# Nanobody design against ribosomal protein S18-alanine N-acetyltransferase

The target is ribosomal protein S18-alanine N-acetyltransferase from an unclassified Shewanella.

Target sequence: MTRQLTGLSLSDISAMASIAQQLDYPLSETSLQGCFGALYRVSGIRVVDELVGFCICQQIIDEVTLLDICVAPAYQGQGIGCQLLQDSQQAAKQANAVVIMLEVKASNLGAQRLYQKFGFEQTGKRPNYYQTPQGREDAILMDWRID

Starting nanobody, numbered sequentially: EVQLVESGGGLVQPGGSLRLSCAASGRTFSNYIMAWFRQAPGQEREFVAGITRRRGSTLYADSVRGRFTNSRDNSKNTLYLQMNSLRAEDTAVYYCAAFDPFSKGPFDDPSQYAYWGQGTLVTVSS

The predicted pose of the binder on its target:
């Protein structure tokens, strides 16, 4: 299938929210409205005009935060998340960033392995950051240092 | 939880200098982008300076650029604001604040900051 990586706009919010809902990921249309300001980079991958994955980054001075990376369930396991992450790394380099930072649930070992494959390293954690049915769960902090 | 305590405010004549400090609790300091805001009587809080967590790169409001220097010492969990060539319009309560990079908001908007100090008063007067 032909994949097209593109910058996204406000007109893509409904499609982005739909992907998040399919993943039970807490990202509403209201939250997405706030992610298109001057400091944001929002990219996505389309298959025959259907949005199938997206990534939201914010750059403050020379530090990038990867806020969200989501791939529709039907398209997972096909390298779309890898492509979005690589695009974010290239965009950060072009924008003279020195680091990309992200956080991920300690239990989300699949995402952690993906980030490690792309050169992210754990730099810390936020104890008891996420609420779960079994109590609270740590967020793992990971950095990709560009220089 | 982040606790922030400012110090170093006081009365100073125009053209004078002050150095503000902000003591922060624990490792929380090194995980946050830090900023100074100020609020003059009858005004909204306004952004003064911000500093990144990795390289210590700084951004200044136009009104203070060239006169103020923001710095941080992660080994002491302390943020500093060196204020030189002070003017009457610099009179304000100065706050340090910690920005969570994952909060999805403009880092120069005070409403996007979850953690604030109590403030320290700077008065520039003859």
């Amino acid at each position: 299938m032909t994949r097209q990586l593109t910058g996204l706009s406000l007109s893509d919010i409904s499609a982005m929210a739909s992907i998040a809902q399919q993943l039970d990921y807490p990202l509403s249309e209201t939250s997405l409205q706030g992610c298109f300001g001057a400091l944001y980079r929002v990219s996505g991958i389309r298959v025959v005009d259907e949005l199938v994955g997206f990534c939201i980054c914010q750059q403050i001075i020379d530090e990038v935060t990867l806020l969200d990376i989501c791939v529709a369930p039907a398209y997972q396991g096909q390298g779309i998340g890898c492509q979005l992450l690589q695009d974010s790394q290239q965009a950060a380099k072009q924008a003279n960033a020195v680091v990309i930072m992200l956080e991920v649930k300690a239990s989300n070992l699949g995402a952690q392995r993906l980030y490690q494959k792309f050169g992210f390293e754990q730099t810390g954690k936020r104890p008891n950051y996420y609420q779960t049915p079994q109590g609270r769960e740590d967020a793992i902090l990971m950095d990709w240092r560009i220089d | 939880e982040v606790q922030l305590v400012e110090s170093g405010g006081g009365l100073v004549q125009p053209g004078g200098s002050l150095r503000l400090s902000c003591a922060a609790s624990g490792r929380t300091f090194s995980n946050y982008i830090m900023a100074w805001f100020r609020q003059a009587p009858g005004q909204e809080r306004e952004f003064v300076a911000g500093i990144t967590r990795r390289r210590g790169s700084t951004l200044y409001a136009d009104s203070v650029r060239g006169r103020f220097t923001n710095s941080r010492d992660n080994s002491k969990n302390t943020l500093y604001l060196q204020m030189n060539s002070l003017r009457a319009e610099d009179t304000a309560v100065y706050y340090c604040a910690a920005f969570d990079p994952f909060s999805k908001g403009p880092f120069d908007d005070p409403s996007q900051y979850a953690y604030w100090g109590q403030g320290t008063l700077v008065t520039v007067s003859s």

All structures and changes in binding described here are computed, not measured.

## CDR2 and neighbouring CDR3 contacts

The mutant R53I + F99L + Q112L outperforms the starting design in silico and becomes the incumbent. Ile53 gives up the arginine's salt bridge to target Asp143 but keeps its contacts with Glu63 and Met101. Leu99 loses touch with target Ile60, and position 112 still has no stable contact. Meanwhile, binder Phe102 reaches target Leu67, and Phe107 shifts from target Ile60 to Leu39. No single replacement can be credited.

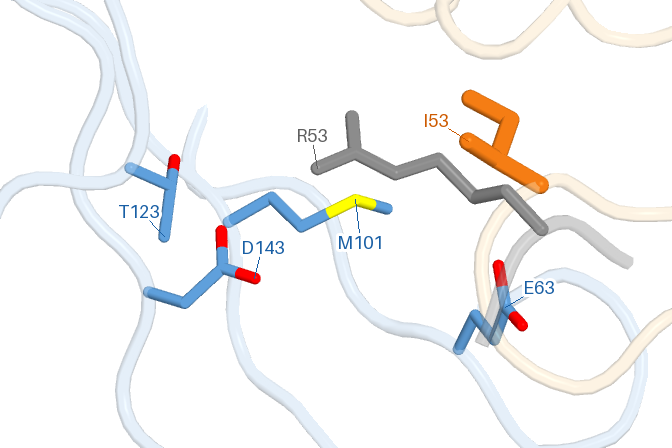
R53I near target Glu63, Met101 and Asp143, with the old side chain gray, the new one orange and target residues blue. Only one of the repeated predictions is pictured each time, with dashes for its possible hydrogen bonds; the discussion ignores those that don't recur across predictions.

With G105D, predicted affinity decreases sharply. The backbone of Gly105 hydrogen-bonds to target Tyr40 and Gln58, whereas aspartate only grazes them. A side chain probably prevents this close approach.

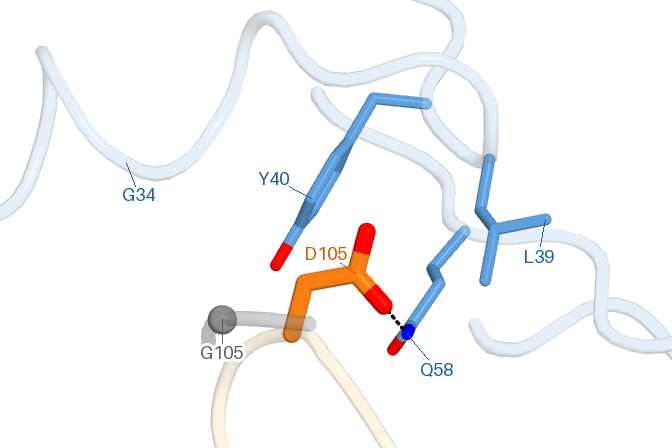
G105D beside target Leu39, Tyr40 and Gln58.

S57V is predicted to be deleterious. Valine still rests against target Ile61, but it has no hydroxyl to maintain the serine's hydrogen bond to Asp62, which likely explains the decline.

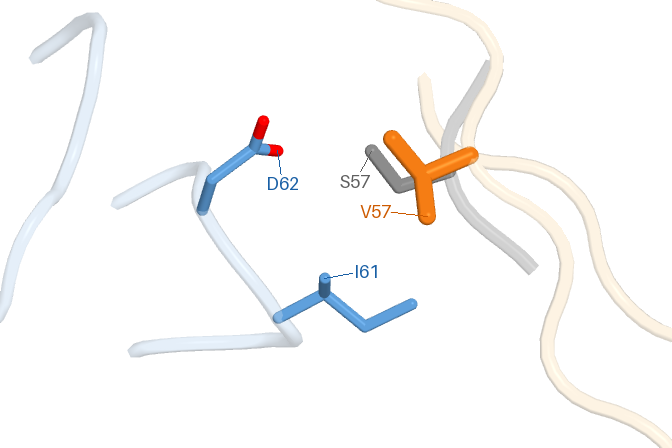
S57V with target Ile61 and Asp62.

Predicted affinity increases with L59F, which is carried forward. Leucine touches only target Ile61, while phenylalanine also reaches Ile60. The broader ring plausibly covers more of this hydrophobic patch.

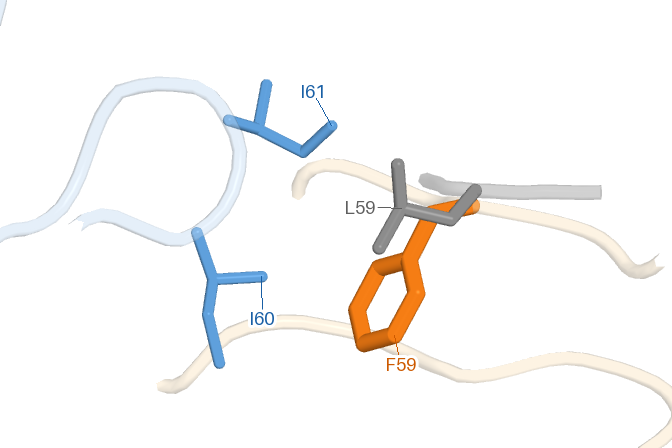
L59F next to target Ile60 and Ile61.

I53V is predicted to be neutral, so Ile53 stays. Valine preserves the backbone hydrogen bond to target Glu63 and the contact with Met101, suggesting that isoleucine's extra carbon adds little.

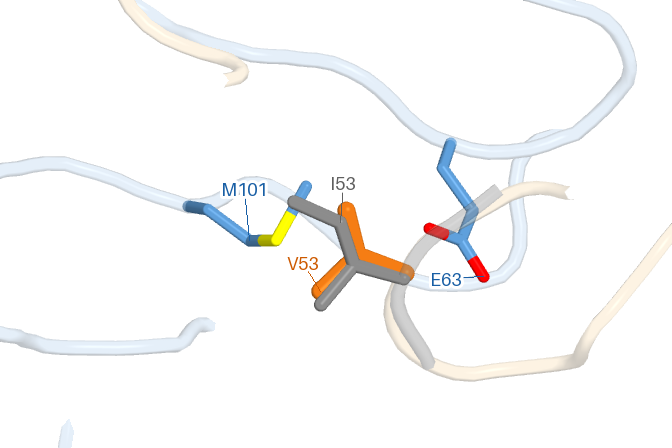
I53V alongside target Glu63 and Met101.

## Around target Met101, Arg126 and Asp68

I53Y + F102S underperforms badly in silico, and no reliable binding pose emerges. In the incumbent, Phe102 lies against target Thr65, Leu67, Met101, Leu102, Glu103 and Leu141. Serine could hardly fill that space, but tyrosine may also crowd target Met101, and the two effects cannot be separated.

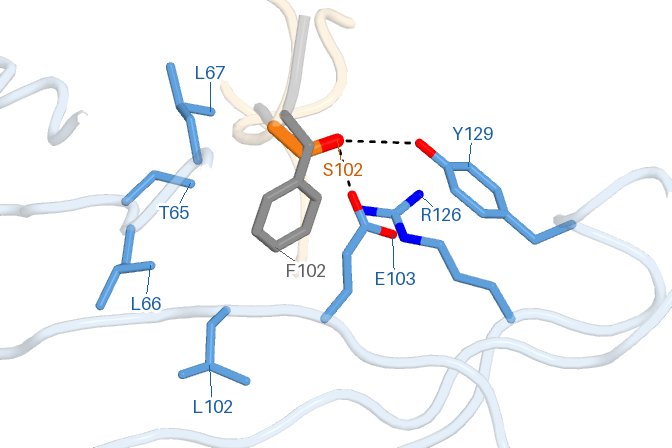
F102S among target Thr65, Leu67, Leu102 and Glu103.

N31I + D100G is predicted to be strongly deleterious, and its pose is also uncertain. The incumbent holds target Arg126 through the backbone of Asn31 and a salt bridge from Asp100, which also hydrogen-bonds to target Tyr129. Glycine removes that charge and may loosen CDR3, although the isoleucine could contribute too.

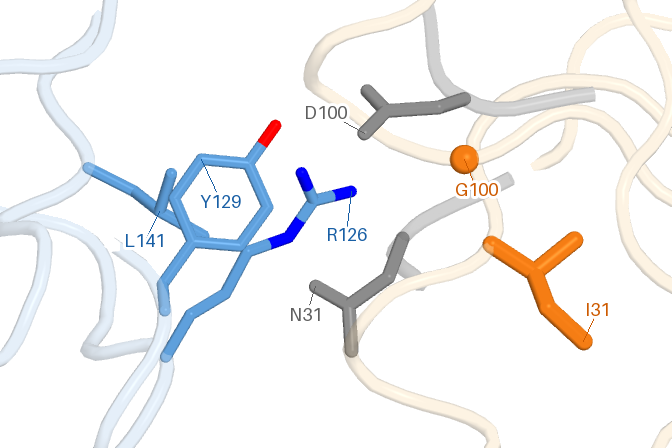
D100G and N31I laid onto the earlier design's pose, near target Arg126 and Tyr129.

N31E + K104R outperforms the incumbent in silico and takes its place. Glu31 loses the backbone hydrogen bond to target Arg126. Arg104 retains the lysine's salt bridge to target Asp68 and its contact with Leu67, but leaves Leu27 and Cys35. Elsewhere, binder Ser103 gains a backbone hydrogen bond to target Gln58, and Ile33 regains target Ile60 as Phe59 loses it. These mixed changes do not clearly explain the gain.

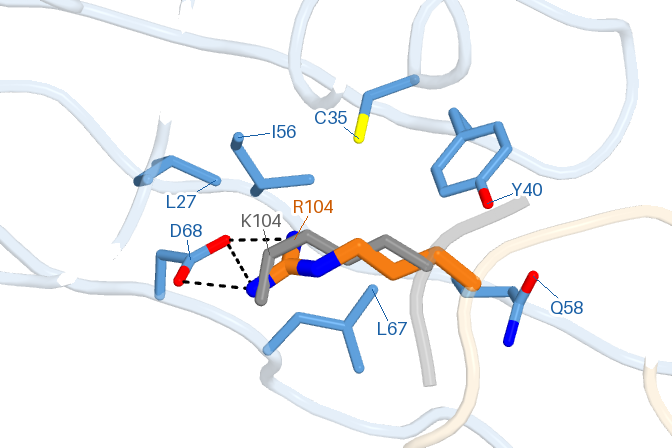
K104R with target Leu27, Cys35, Leu67 and Asp68.

For T52V + I53Y + D100H, predicted affinity decreases steeply and the nanobody cannot be placed with confidence. Valine lacks the hydroxyl with which Thr52 can hydrogen-bond to target Glu63, and tyrosine adds bulk near target Met101. Histidine lacks the negative charge that pairs with target Arg126. Any of these could be responsible.

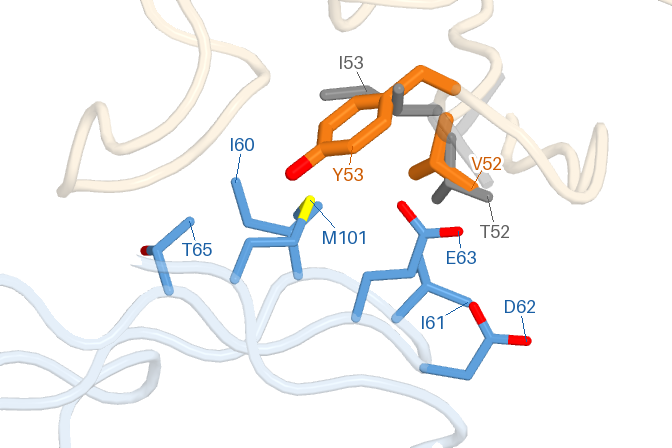
T52V and I53Y laid onto the earlier design's pose, by target Ile61, Glu63 and Met101.

## CDR3 along the target's strands

R104A underperforms in silico. Alanine only brushes target Cys35 and Tyr40, giving up both the Asp68 salt bridge and the Leu67 contact. The site appears to prefer a long, basic side chain that offers hydrocarbon to the leucine and charge to the aspartate.

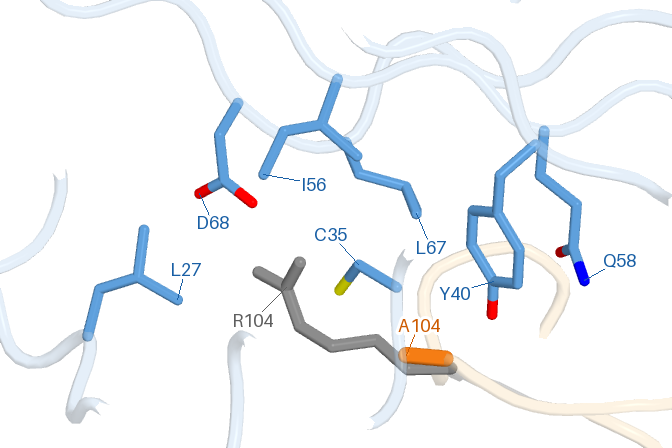
R104A near target Cys35, Tyr40, Leu67 and Asp68.

S103Y leaves predicted affinity about the same and is not adopted. Serine bonds to target Gln58 through its backbone, while tyrosine both hydrogen-bonds to Gln58 and leans against it and Ile60. The added contact brings no evident benefit.

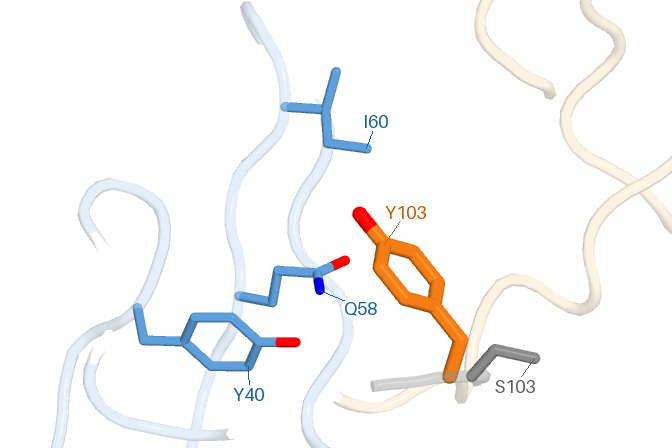
S103Y beside target Tyr40, Gln58 and Ile60.

The combination S57T + D100E + R104G is predicted to be highly deleterious. Thr57 keeps the hydrogen bond to target Asp62, and Glu100 keeps the salt bridge to Arg126, but Gly104 loses the one to Asp68. That loss is a likely contributor, given R104A. Glycine's flexibility or the other replacements may account for the deeper fall.

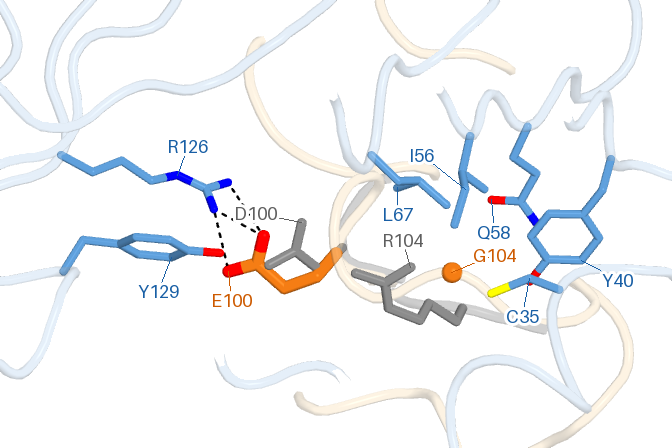
R104G and D100E with target Gln58, Leu67, Arg126 and Tyr129.

G56V + S103G + F107Q underperforms by a wide margin in silico. Position 56 remains only marginally in touch with target Glu63, and Gly103 keeps the backbone bond to Gln58. Gln107 meets target Ile60 instead of Leu39, and binder Phe102 slips off target Leu67. Lost hydrophobic contact or altered loop shape may be at work, but no replacement is isolated.

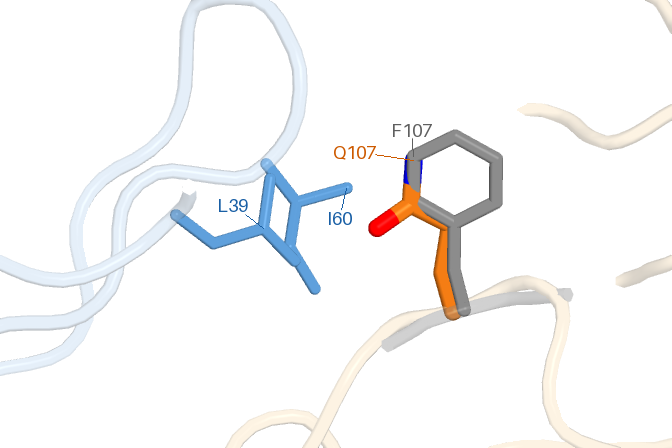
F107Q near target Leu39 and Ile60.

Predicted affinity decreases with F102L. Leucine still meets target Leu67 and Glu103 and picks up Tyr129, but loses Thr65, Met101 and Leu102. Binder Pro101 also loses its backbone hydrogen bond to target Thr65. Hydrophobicity alone seems insufficient here, and the ring's size and flat shape probably matter.

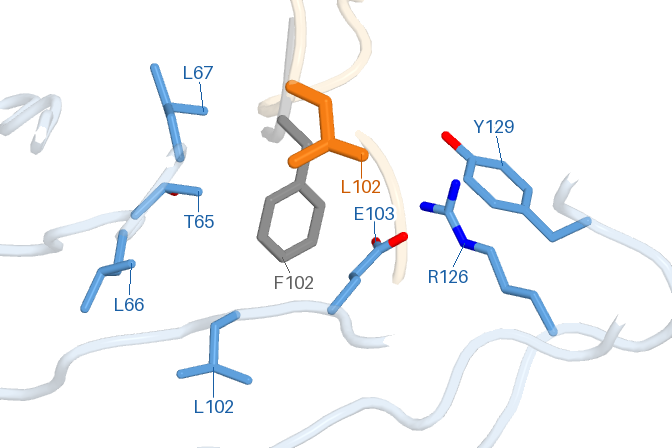
F102L among target Thr65, Leu67, Leu102, Glu103 and Tyr129.

S103Q is predicted to be neutral, and serine is retained. Glutamine makes only a glancing contact with target Gln58, so the backbone hydrogen bond at this position appears dispensable.

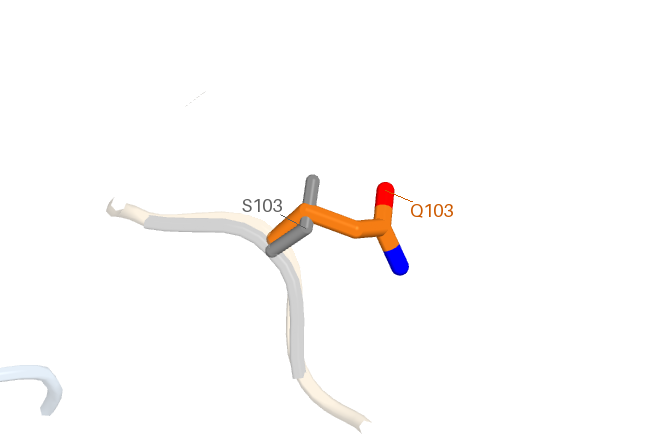
S103Q, with no target residue close enough to be drawn.

I33T + G105T is predicted to be severely deleterious. Thr33 loses the isoleucine's contact with target Ile60, and Thr105 loses the backbone hydrogen bonds to Tyr40 and Gln58. This echoes G105D and fits a need for glycine, although I33T may add to the damage.

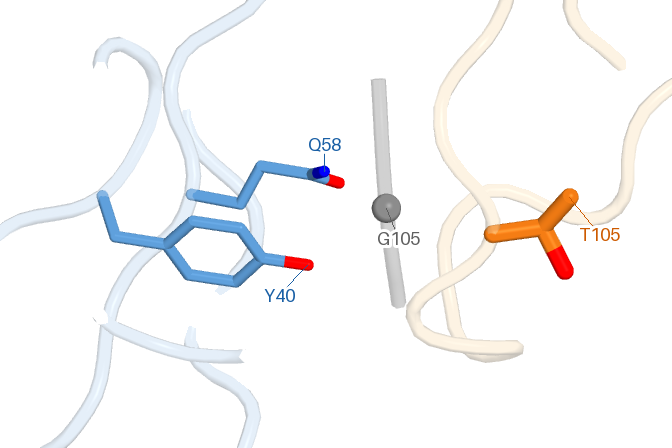
G105T next to target Tyr40 and Gln58.

With Y32G + S103D, predicted affinity decreases greatly, and no dependable pose is found. Tyr32 hardly contacts target Arg126, and position 103 tolerates tyrosine and glutamine, so the incumbent's contacts explain little. Tyr32 might support the loops, or aspartate might be unwelcome on this acidic target surface.

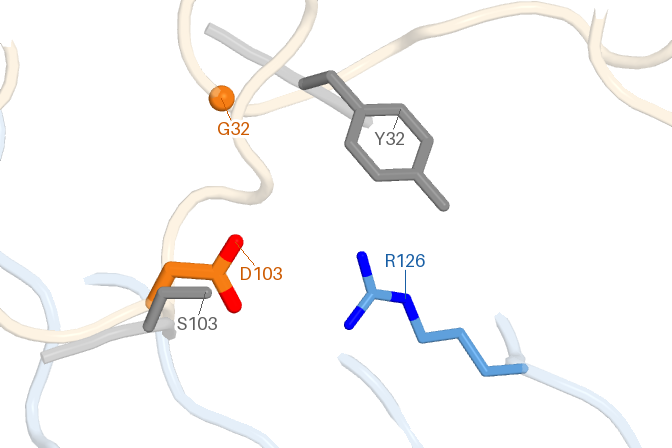
S103D and Y32G laid onto the earlier design's pose, with target Arg126.

## The whole interface

The best design carries N31E + R53I + L59F + F99L + K104R + Q112L. It far outperforms the starting nanobody in silico, and its interface is modelled with confidence.

Final sequence: EVQLVESGGGLVQPGGSLRLSCAASGRTFSEYIMAWFRQAPGQEREFVAGITIRRGSTFYADSVRGRFTNSRDNSKNTLYLQMNSLRAEDTAVYYCAALDPFSRGPFDDPSLYAYWGQGTLVTVSS

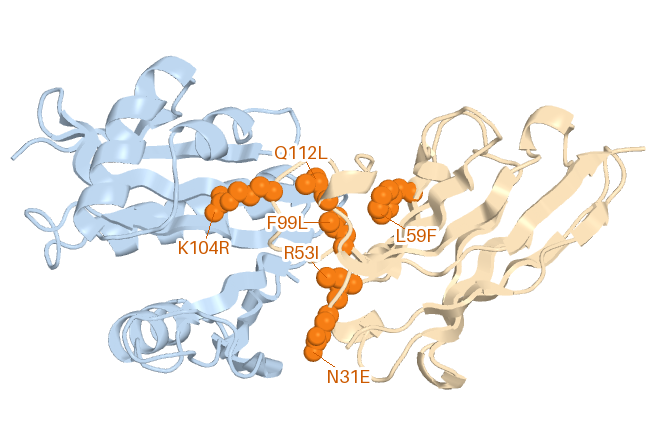
The final complex, with the target pale blue, the binder pale orange and side chains that differ from the start as orange spheres.

In CDR3, the predictions favor phenylalanine at 102 against target Thr65, Leu67 and Met101 to Glu103. They also favor a long, basic residue at 104 for target Asp68, and glycine at 105 to bring the backbone up to target Tyr40 and Gln58. An acidic residue at 100 pairs with target Arg126, though it is never replaced alone. Position 103 accepts serine, tyrosine or glutamine.

In CDR2, the predictions favor a small hydrogen-bond donor at 57 for target Asp62 and phenylalanine over leucine at 59 beside target Ile61. Isoleucine and valine serve about equally at 53, near target Met101. The backbone from 53 to 55 bonds to target Glu63, and Arg54 pairs with target Asp143.

On these predictions, avoid a side chain at 105, a smaller residue at 102, loss of the long basic side chain at 104, and loss of the hydroxyl at 57. Tyrosine at 53 and removal of the acid at 100 are also suspect, but that evidence comes only from combined replacements.